# A Nanobody on an Ant Venom Allergen: Reading the Interface Residue by Residue

Our target is venom allergen 3-like, a protein from the Myrmicinae, a large subfamily of ants; the chain shown may be one domain of it. Ant proteins of this kind are related to the antigen 5 allergens of wasp venom.

Target sequence: MPDLTWDNELEEIAQRWVIQCNFGHDQCRDVGRFAVGQNAAIGYSSGENRFTVESFIQSWYDEVALFDRNQVSRYQFDPNTGHYTQVVWADTTTIGCGLINYNSYGWNTKYLVCNYGPSGNWIGQKIYEIKY

The binder is a nanobody, a single antibody domain that usually grips its target with three loops. Residues in both chains are numbered sequentially as shown.

Starting nanobody: QVQLVESGGGLVQAEGSLRLSCLVSGDVIIIGYWGWYRQAPGKQREFVARITLLGGTEYADSVRGRFTISKDNSKKTLYLQMGSLQPEDTAVYYCRLYSGRFYWGQGTQVTVSS

Predicted starting complex, target first:
Amino acid sequence: MPDLTWDNELEEIAQRWVIQCNFGHDQCRDVGRFAVGQNAAIGYSSGENRFTVESFIQSWYDEVALFDRNQVSRYQFDPNTGHYTQVVWADTTTIGCGLINYNSYGWNTKYLVCNYGPSGNWIGQKIYEIKY
Amino acid sequence: QVQLVESGGGLVQAEGSLRLSCLVSGDVIIIGYWGWYRQAPGKQREFVARITLLGGTEYADSVRGRFTISKDNSKKTLYLQMGSLQPEDTAVYYCRLYSGRFYWGQGTQVTVSS
């Protein structure tokens, strides 16, 4: 995992977003310090919901199985791997997340949103440095 | 175990409409990669539409403007509204979900007669 520092402002924004049960991107997530990237996940269980925040982050990282390593030096938009590339984006230094638990239609549900700052996934930029 | 079950297929006349549903069962994490594929006889399975958890959509060019993907997170259900159907849309339609691996449904047959 990249070394990220927890950011209380990003957390507060993420938590306000998930409390409203909004399932769209927060259009006002950016802060005065930088633009903010965002990943989301939802976990469903018919019993006690034992999904962890770590399991949600792992699910974002697991998109690496779909990722073309040749894009590391020059990011191209790919809706299939955008969660992974935000997770590993080298210039991103901070993270703050919100989480809610609720029941709907018989599913015990966790909804996680994490805000990343500065945002990753800039087309044409390096994702991280490759060491030879 | 995670299972995907498609429904709503059938026989329809050209220019008609159908709505497909895909119900996801079992304990699951969903982040995106929830979509529809189809396979006509003798052809490879092809992408039709996908939706992310946060509502972003993508369509194959052959269906853009005629098909609409949507979801209901609370019901764990994915939908495909198909309009202006043509005989070329005849195929088995599959729901696909990525949750650590790809899960496929059994498929539902759509047949468009002229």

The site on the target combines strands, helices and loops. One strand runs through Ala40, Ala41, Ile42 and Tyr44, helical residues include Ser59, Trp60, Glu63 and Leu66, and a loop holds Pro79 and Asn80. The binder's first loop lies along much of this surface, its second loop sits near His25 and Ala40, and its third reaches Leu66.

A word of caution: the structures and the binding outcomes here all come from computation, so treat them as plausible estimates that no experiment has checked.

## The third loop beside a helix

Trial 1 makes the mutation Tyr98→Phe in the binder's third loop. It scores level with the starting design, which remains the best design so far. Tyr98 only grazes the target's Asp62 and Glu63, while Phe98 rests against Glu63 and Leu66. The two side chains differ by one hydroxyl, and losing it seems to cost nothing here, probably because the ring does most of the touching.

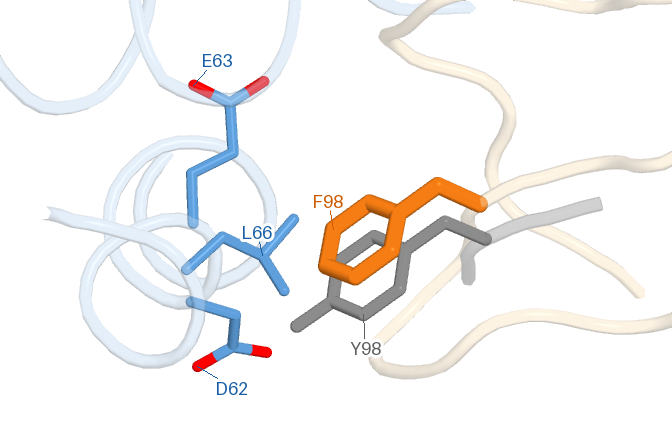
Tyr98→Phe in trial 1, with the old side chain gray, the new one orange, and the target's Asp62, Glu63 and Leu66 blue. Only one of the repeated predictions is pictured each time, with dashes for its possible hydrogen bonds; the text counts only contacts that most of the models share.

## The middle of the first loop

Trial 2 makes the mutation Ile31→Phe, in the binder's first loop. It is superior by the score and becomes the best design so far. Ile31 already sits against the target's Ala41, Ser59, Trp60 and Glu63. Phe31 keeps all four and adds His83, both through its side chain and through a hydrogen bond from its own backbone. A broad aromatic ring likely suits this mixed surface, where it can lie near Trp60 and His83.

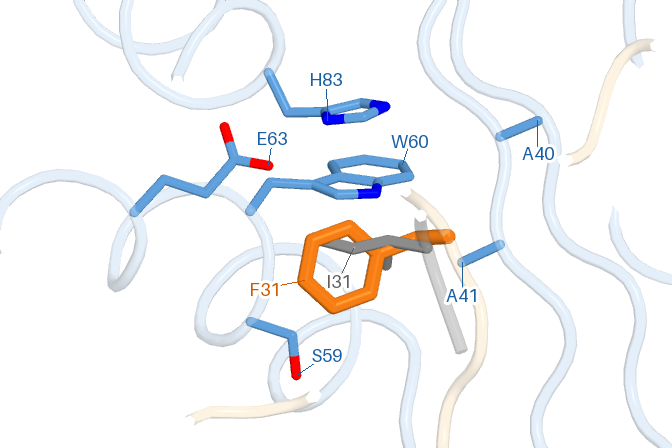
Ile31→Phe, with the target's Ala40, Ala41, Ser59, Trp60, Glu63 and His83.

Trial 3 stays at that position with Phe31→Tyr. The prediction is a tie, so Phe31 is kept. Tyr31 still covers Ala41, Ser59, Trp60 and Glu63 on the target, and its backbone still bonds to His83, though the side-chain contact with His83 is gone. The added hydroxyl finds no new partner, which may be why it brings no gain.

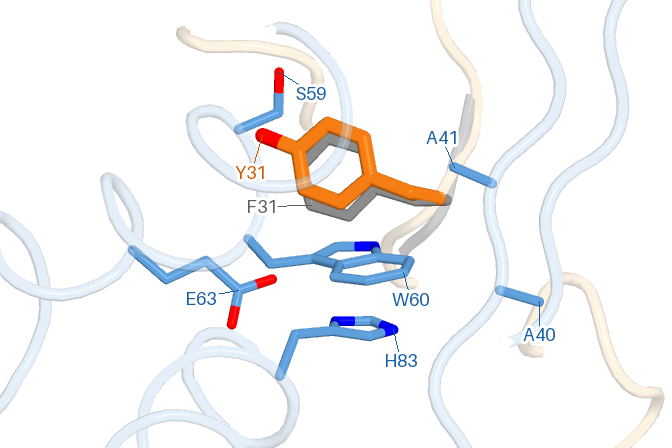
Phe31→Tyr, with the target's Ala40, Ala41, Ser59, Trp60, Glu63 and His83.

## The second loop, and the base of the third

Trial 4 makes the mutation Leu54→Val in the binder's second loop. It is expected to leave affinity about where it was, and the best design so far stands. Leu54 touches the target's Gly24, His25 and Ala40; the shorter Val54 keeps the first two and loses Ala40. That contact appears to be worth little by itself.

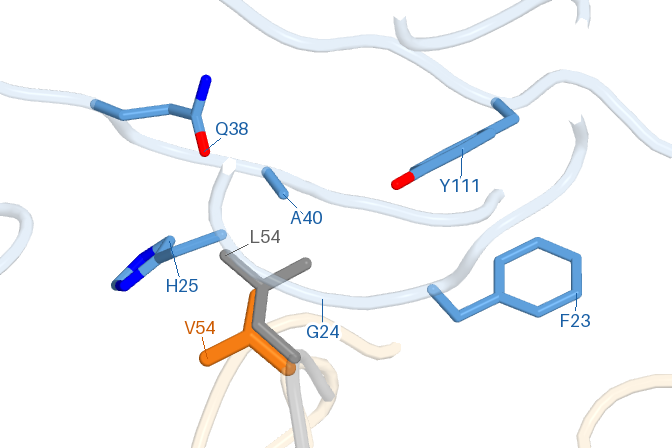
Leu54→Val, with the target's Phe23, Gly24, His25, Gln38, Ala40 and Tyr111.

Trial 5 turns to the third loop with Arg96→Thr. It scores far below the best design so far and is not carried forward. Arg96 makes only slight contact with the target's Asn80, and with Thr96 the model no longer settles on a reliable placement. So small a contact doesn't explain so large a drop. Perhaps the long, charged arginine matters within the nanobody itself, but the contacts can't confirm that.

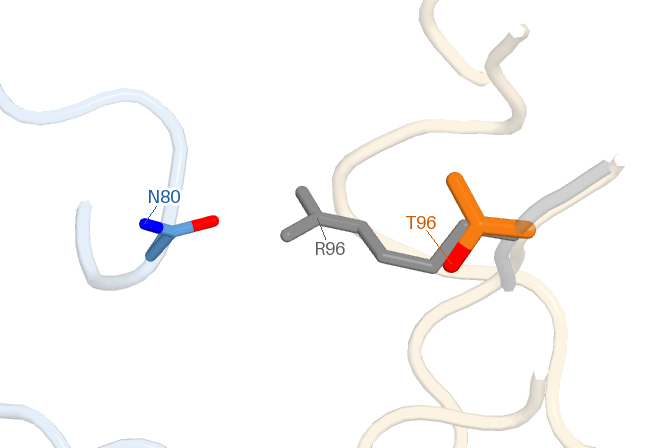
Arg96→Thr, the variant laid onto the earlier design's pose, with the target's Asn80.

Trial 6 goes back to the second loop with Leu54→His. The score barely moves, and Leu54 stays. His54 still touches the target's Gly24 and His25 and gains a hydrogen bond to His25, but it gives up Ala40. A polar contact seems to have replaced a greasy one at no net profit.

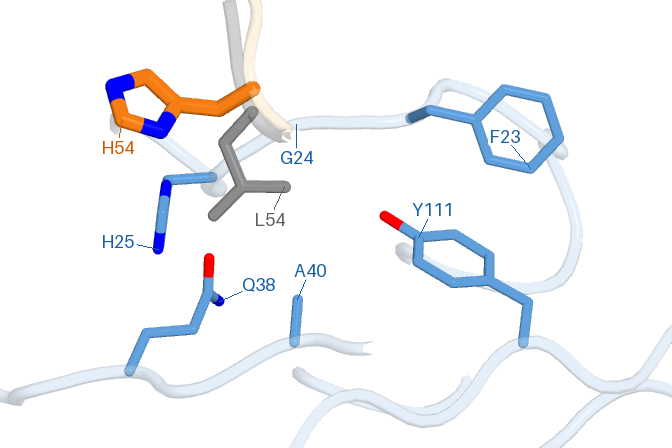
Leu54→His, with the target's Phe23, Gly24, His25, Gln38, Ala40 and Tyr111.

## Around the three loops again

Trial 7 makes the mutation Phe31→Asn in the first loop. It is predicted to bind worse, and Phe31 is retained. Asn31 gains a hydrogen bond to the target's Ser59 and keeps the backbone bond to His83. Its side chain, however, no longer covers Glu63 or His83. The new bond probably doesn't repay the lost aromatic surface, a reading that fits Tyr31, which keeps its ring and holds level.

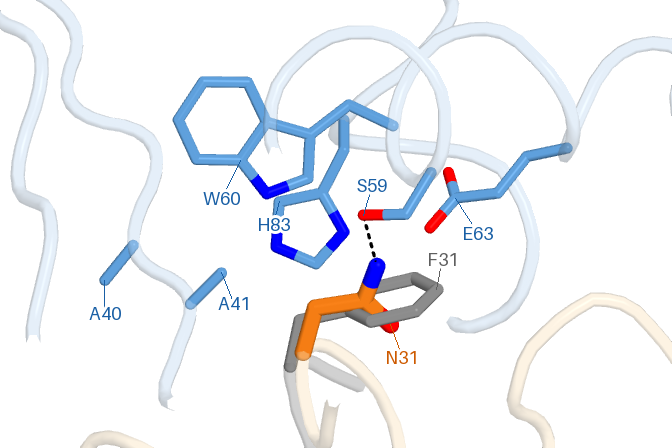
Phe31→Asn, with the target's Ala40, Ala41, Ser59, Trp60, Glu63 and His83.

Trial 8 makes the mutation Gly55→Asp in the second loop. It ranks neck and neck with the best design so far, which does not change. Gly55 just brushes the target's Phe23, and Asp55 has no lasting contact at all. The new negative charge apparently meets neither a partner nor a serious obstacle.

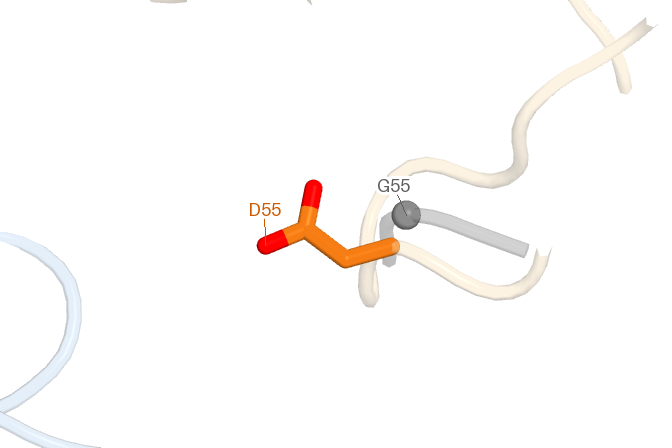
Gly55→Asp, with no target residue close enough to be drawn.

Trial 9 repeats Tyr98→Phe, now alongside Phe31. Again the score is essentially unchanged, and Tyr98 remains. In this setting Tyr98 rests on the target's Leu66, while Phe98 reaches Asp62 and Glu63 as well. Those extra contacts bring no predicted benefit, perhaps because a plain ring gains little from acidic neighbors.

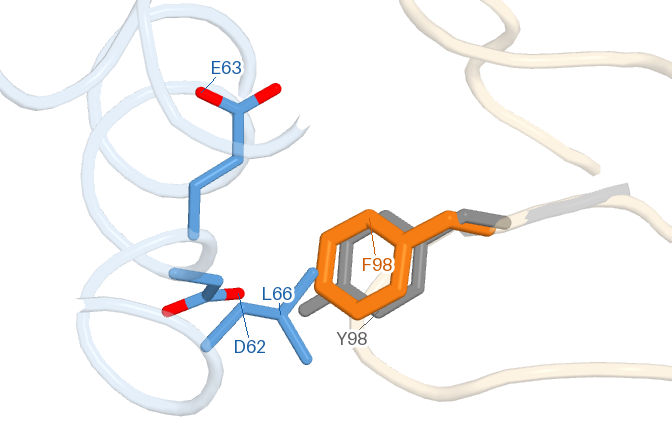
Tyr98→Phe in trial 9, with the target's Asp62, Glu63 and Leu66.

Trial 10 makes the mutation Leu53→Tyr in the second loop. It is far inferior by the score, and Leu53 stays in place. Leu53 nestles against the target's Ala40, Ala41 and Ile42. Tyr53 keeps Ile42 and picks up Phe23, but loses both alanines. Elsewhere, the binder's Leu54 leaves Ala40, and a hydrogen bond between the binder's Asp27 and the target's Ser46 disappears. The likeliest reading is that tyrosine is too bulky here and disturbs its surroundings.

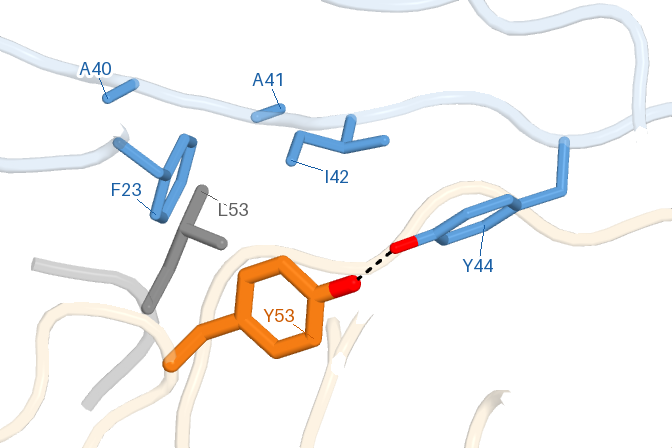
Leu53→Tyr, with the target's Phe23, Ala40, Ala41, Ile42 and Tyr44.

## Along the first loop

Trial 11 makes the mutation Ile30→Val. It is expected to reduce affinity, so Ile30 is kept. Both residues pair with the target's Ile42 backbone to backbone, and both touch Tyr44. What changes is a hydrogen bond from the binder's Asp27 to the target's Ser46, which is lost. Valine is slightly smaller, so it may fill the space beside Tyr44 less well.

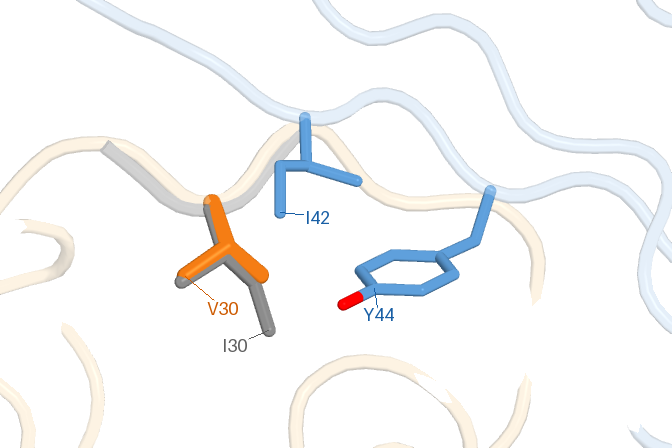
Ile30→Val, with the target's Ile42 and Tyr44.

Trial 12 makes the mutation Tyr33→Asn. It comes out even with the best design so far, which is unchanged. Tyr33 leans on the target's Pro79, whereas the smaller, polar Asn33 sits against Asn80. One modest contact seems to stand in for another.

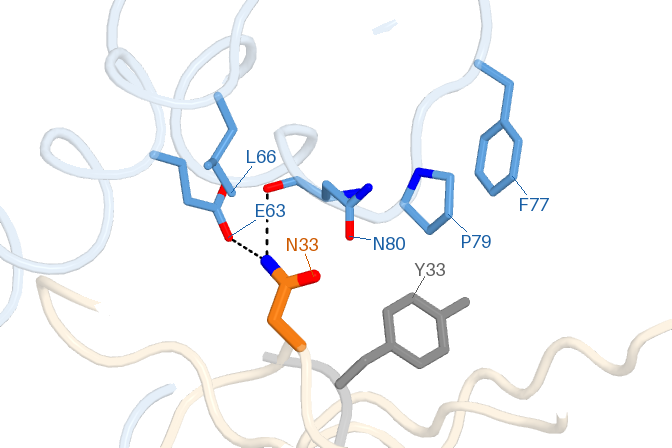
Tyr33→Asn, with the target's Glu63, Leu66, Phe77, Pro79 and Asn80.

Trial 13 makes the mutation Gly26→Leu, at the start of the loop. It is predicted to bind much worse, and Gly26 stays. Gly26 comes only lightly near the target's Trp107, and with Leu26 the modelled complex loses its dependable arrangement. Glycine has no side chain, so a bulky leucine may simply not fit.

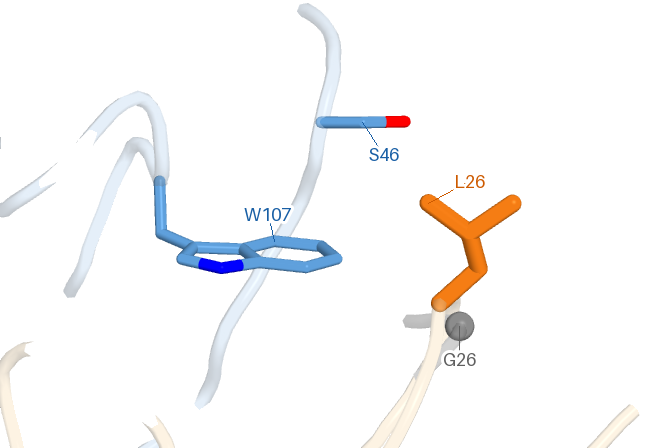
Gly26→Leu, the variant laid onto the earlier design's pose, with the target's Ser46 and Trp107.

Trial 14 makes the mutation Ile29→Leu. There is no meaningful difference in score, and Ile29 remains. Either residue rests on the target's Phe51 and Phe56. The two are equally greasy and equal in size, so the swap is probably invisible to this pocket.

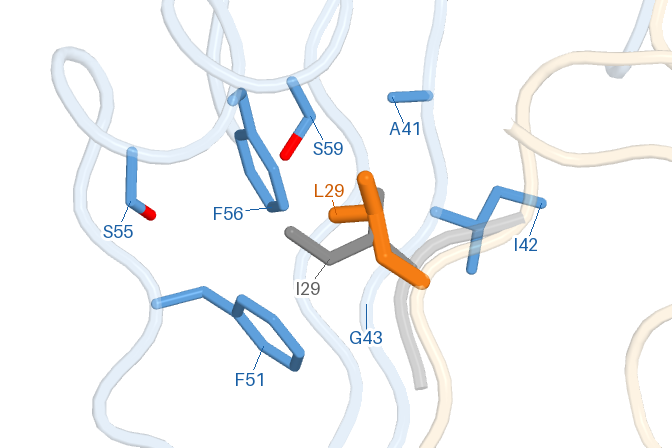
Ile29→Leu, with the target's Ala41, Ile42, Gly43, Phe51, Ser55, Phe56 and Ser59.

Trial 15 makes the mutation Asp27→Asn. It scores far below the best design so far, and Asp27 is kept. Asp27 forms hydrogen bonds with the target's Ser45 and Ser46, including one to the backbone of Ser46. With Asn27, no trustworthy pose emerges. The two side chains are nearly the same size, so the missing negative charge is the likely cause.

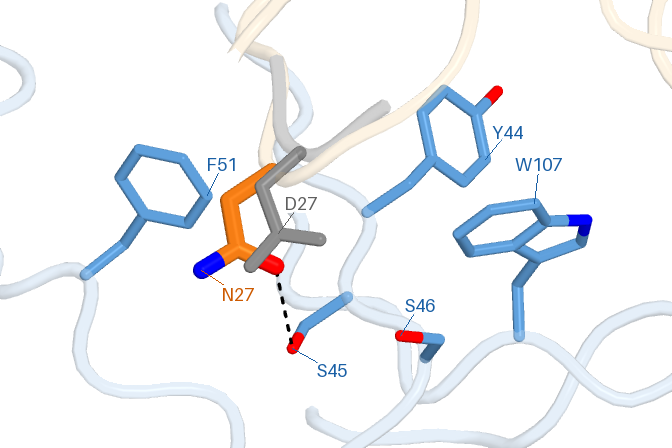
Asp27→Asn, with the target's Tyr44, Ser45, Ser46, Phe51 and Trp107.

Trial 16 returns to position 33 with Tyr33→Glu. It scores above the best design so far and takes its place. Glu33 gives up the target's Pro79 and merely skims Asn80, while the binder's Phe102 now reaches Asn80 too. These contacts don't really account for the gain. Asn33 also gave up Pro79 without any gain, so glutamate's charge may matter, but that is a tentative inference.

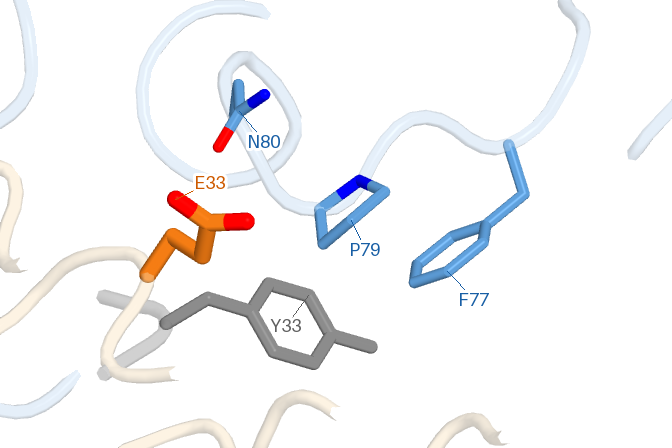
Tyr33→Glu, with the target's Phe77, Pro79 and Asn80.

## What this target wants from a binder

The overall best design is the one from trial 16, carrying Ile31→Phe plus Tyr33→Glu. It is predicted to bind far better than the starting nanobody, though confidence in its modelled interface is only moderate.

Final nanobody: QVQLVESGGGLVQAEGSLRLSCLVSGDVIIFGEWGWYRQAPGKQREFVARITLLGGTEYADSVRGRFTISKDNSKKTLYLQMGSLQPEDTAVYYCRLYSGRFYWGQGTQVTVSS

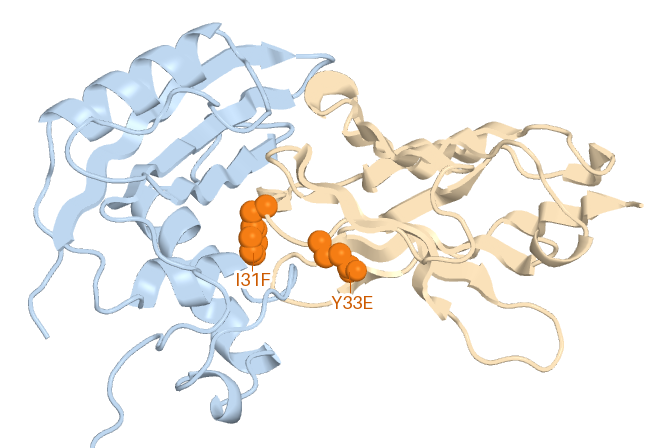
The whole final complex, target pale blue and binder pale orange, with the side chains that differ from the start as orange spheres.

The predictions favor a first loop that does most of the gripping. At position 31 they favor an aromatic side chain against Ala41, Ser59, Trp60 and Glu63: Phe improves on Ile, Tyr matches Phe, and Asn falls behind despite its extra hydrogen bond. Position 27 calls for Asp, facing Ser45 and Ser46, and position 30 for Ile rather than the smaller Val. At position 33, Glu is preferred over Tyr, for reasons that remain unclear.

In the second loop, Leu53 suits the small alanines of the strand, and a bulky Tyr there is best avoided. Gly26 and Arg96 are also best left alone, even though they scarcely touch the target.

Other positions are more forgiving. The substitutions tried at 29, 54, 55 and 98 made no real difference, so they offer some freedom but, so far, no predicted gain. The broader lesson is that extra contacts are not enough: a side chain must also suit its neighbors in size, polarity and charge.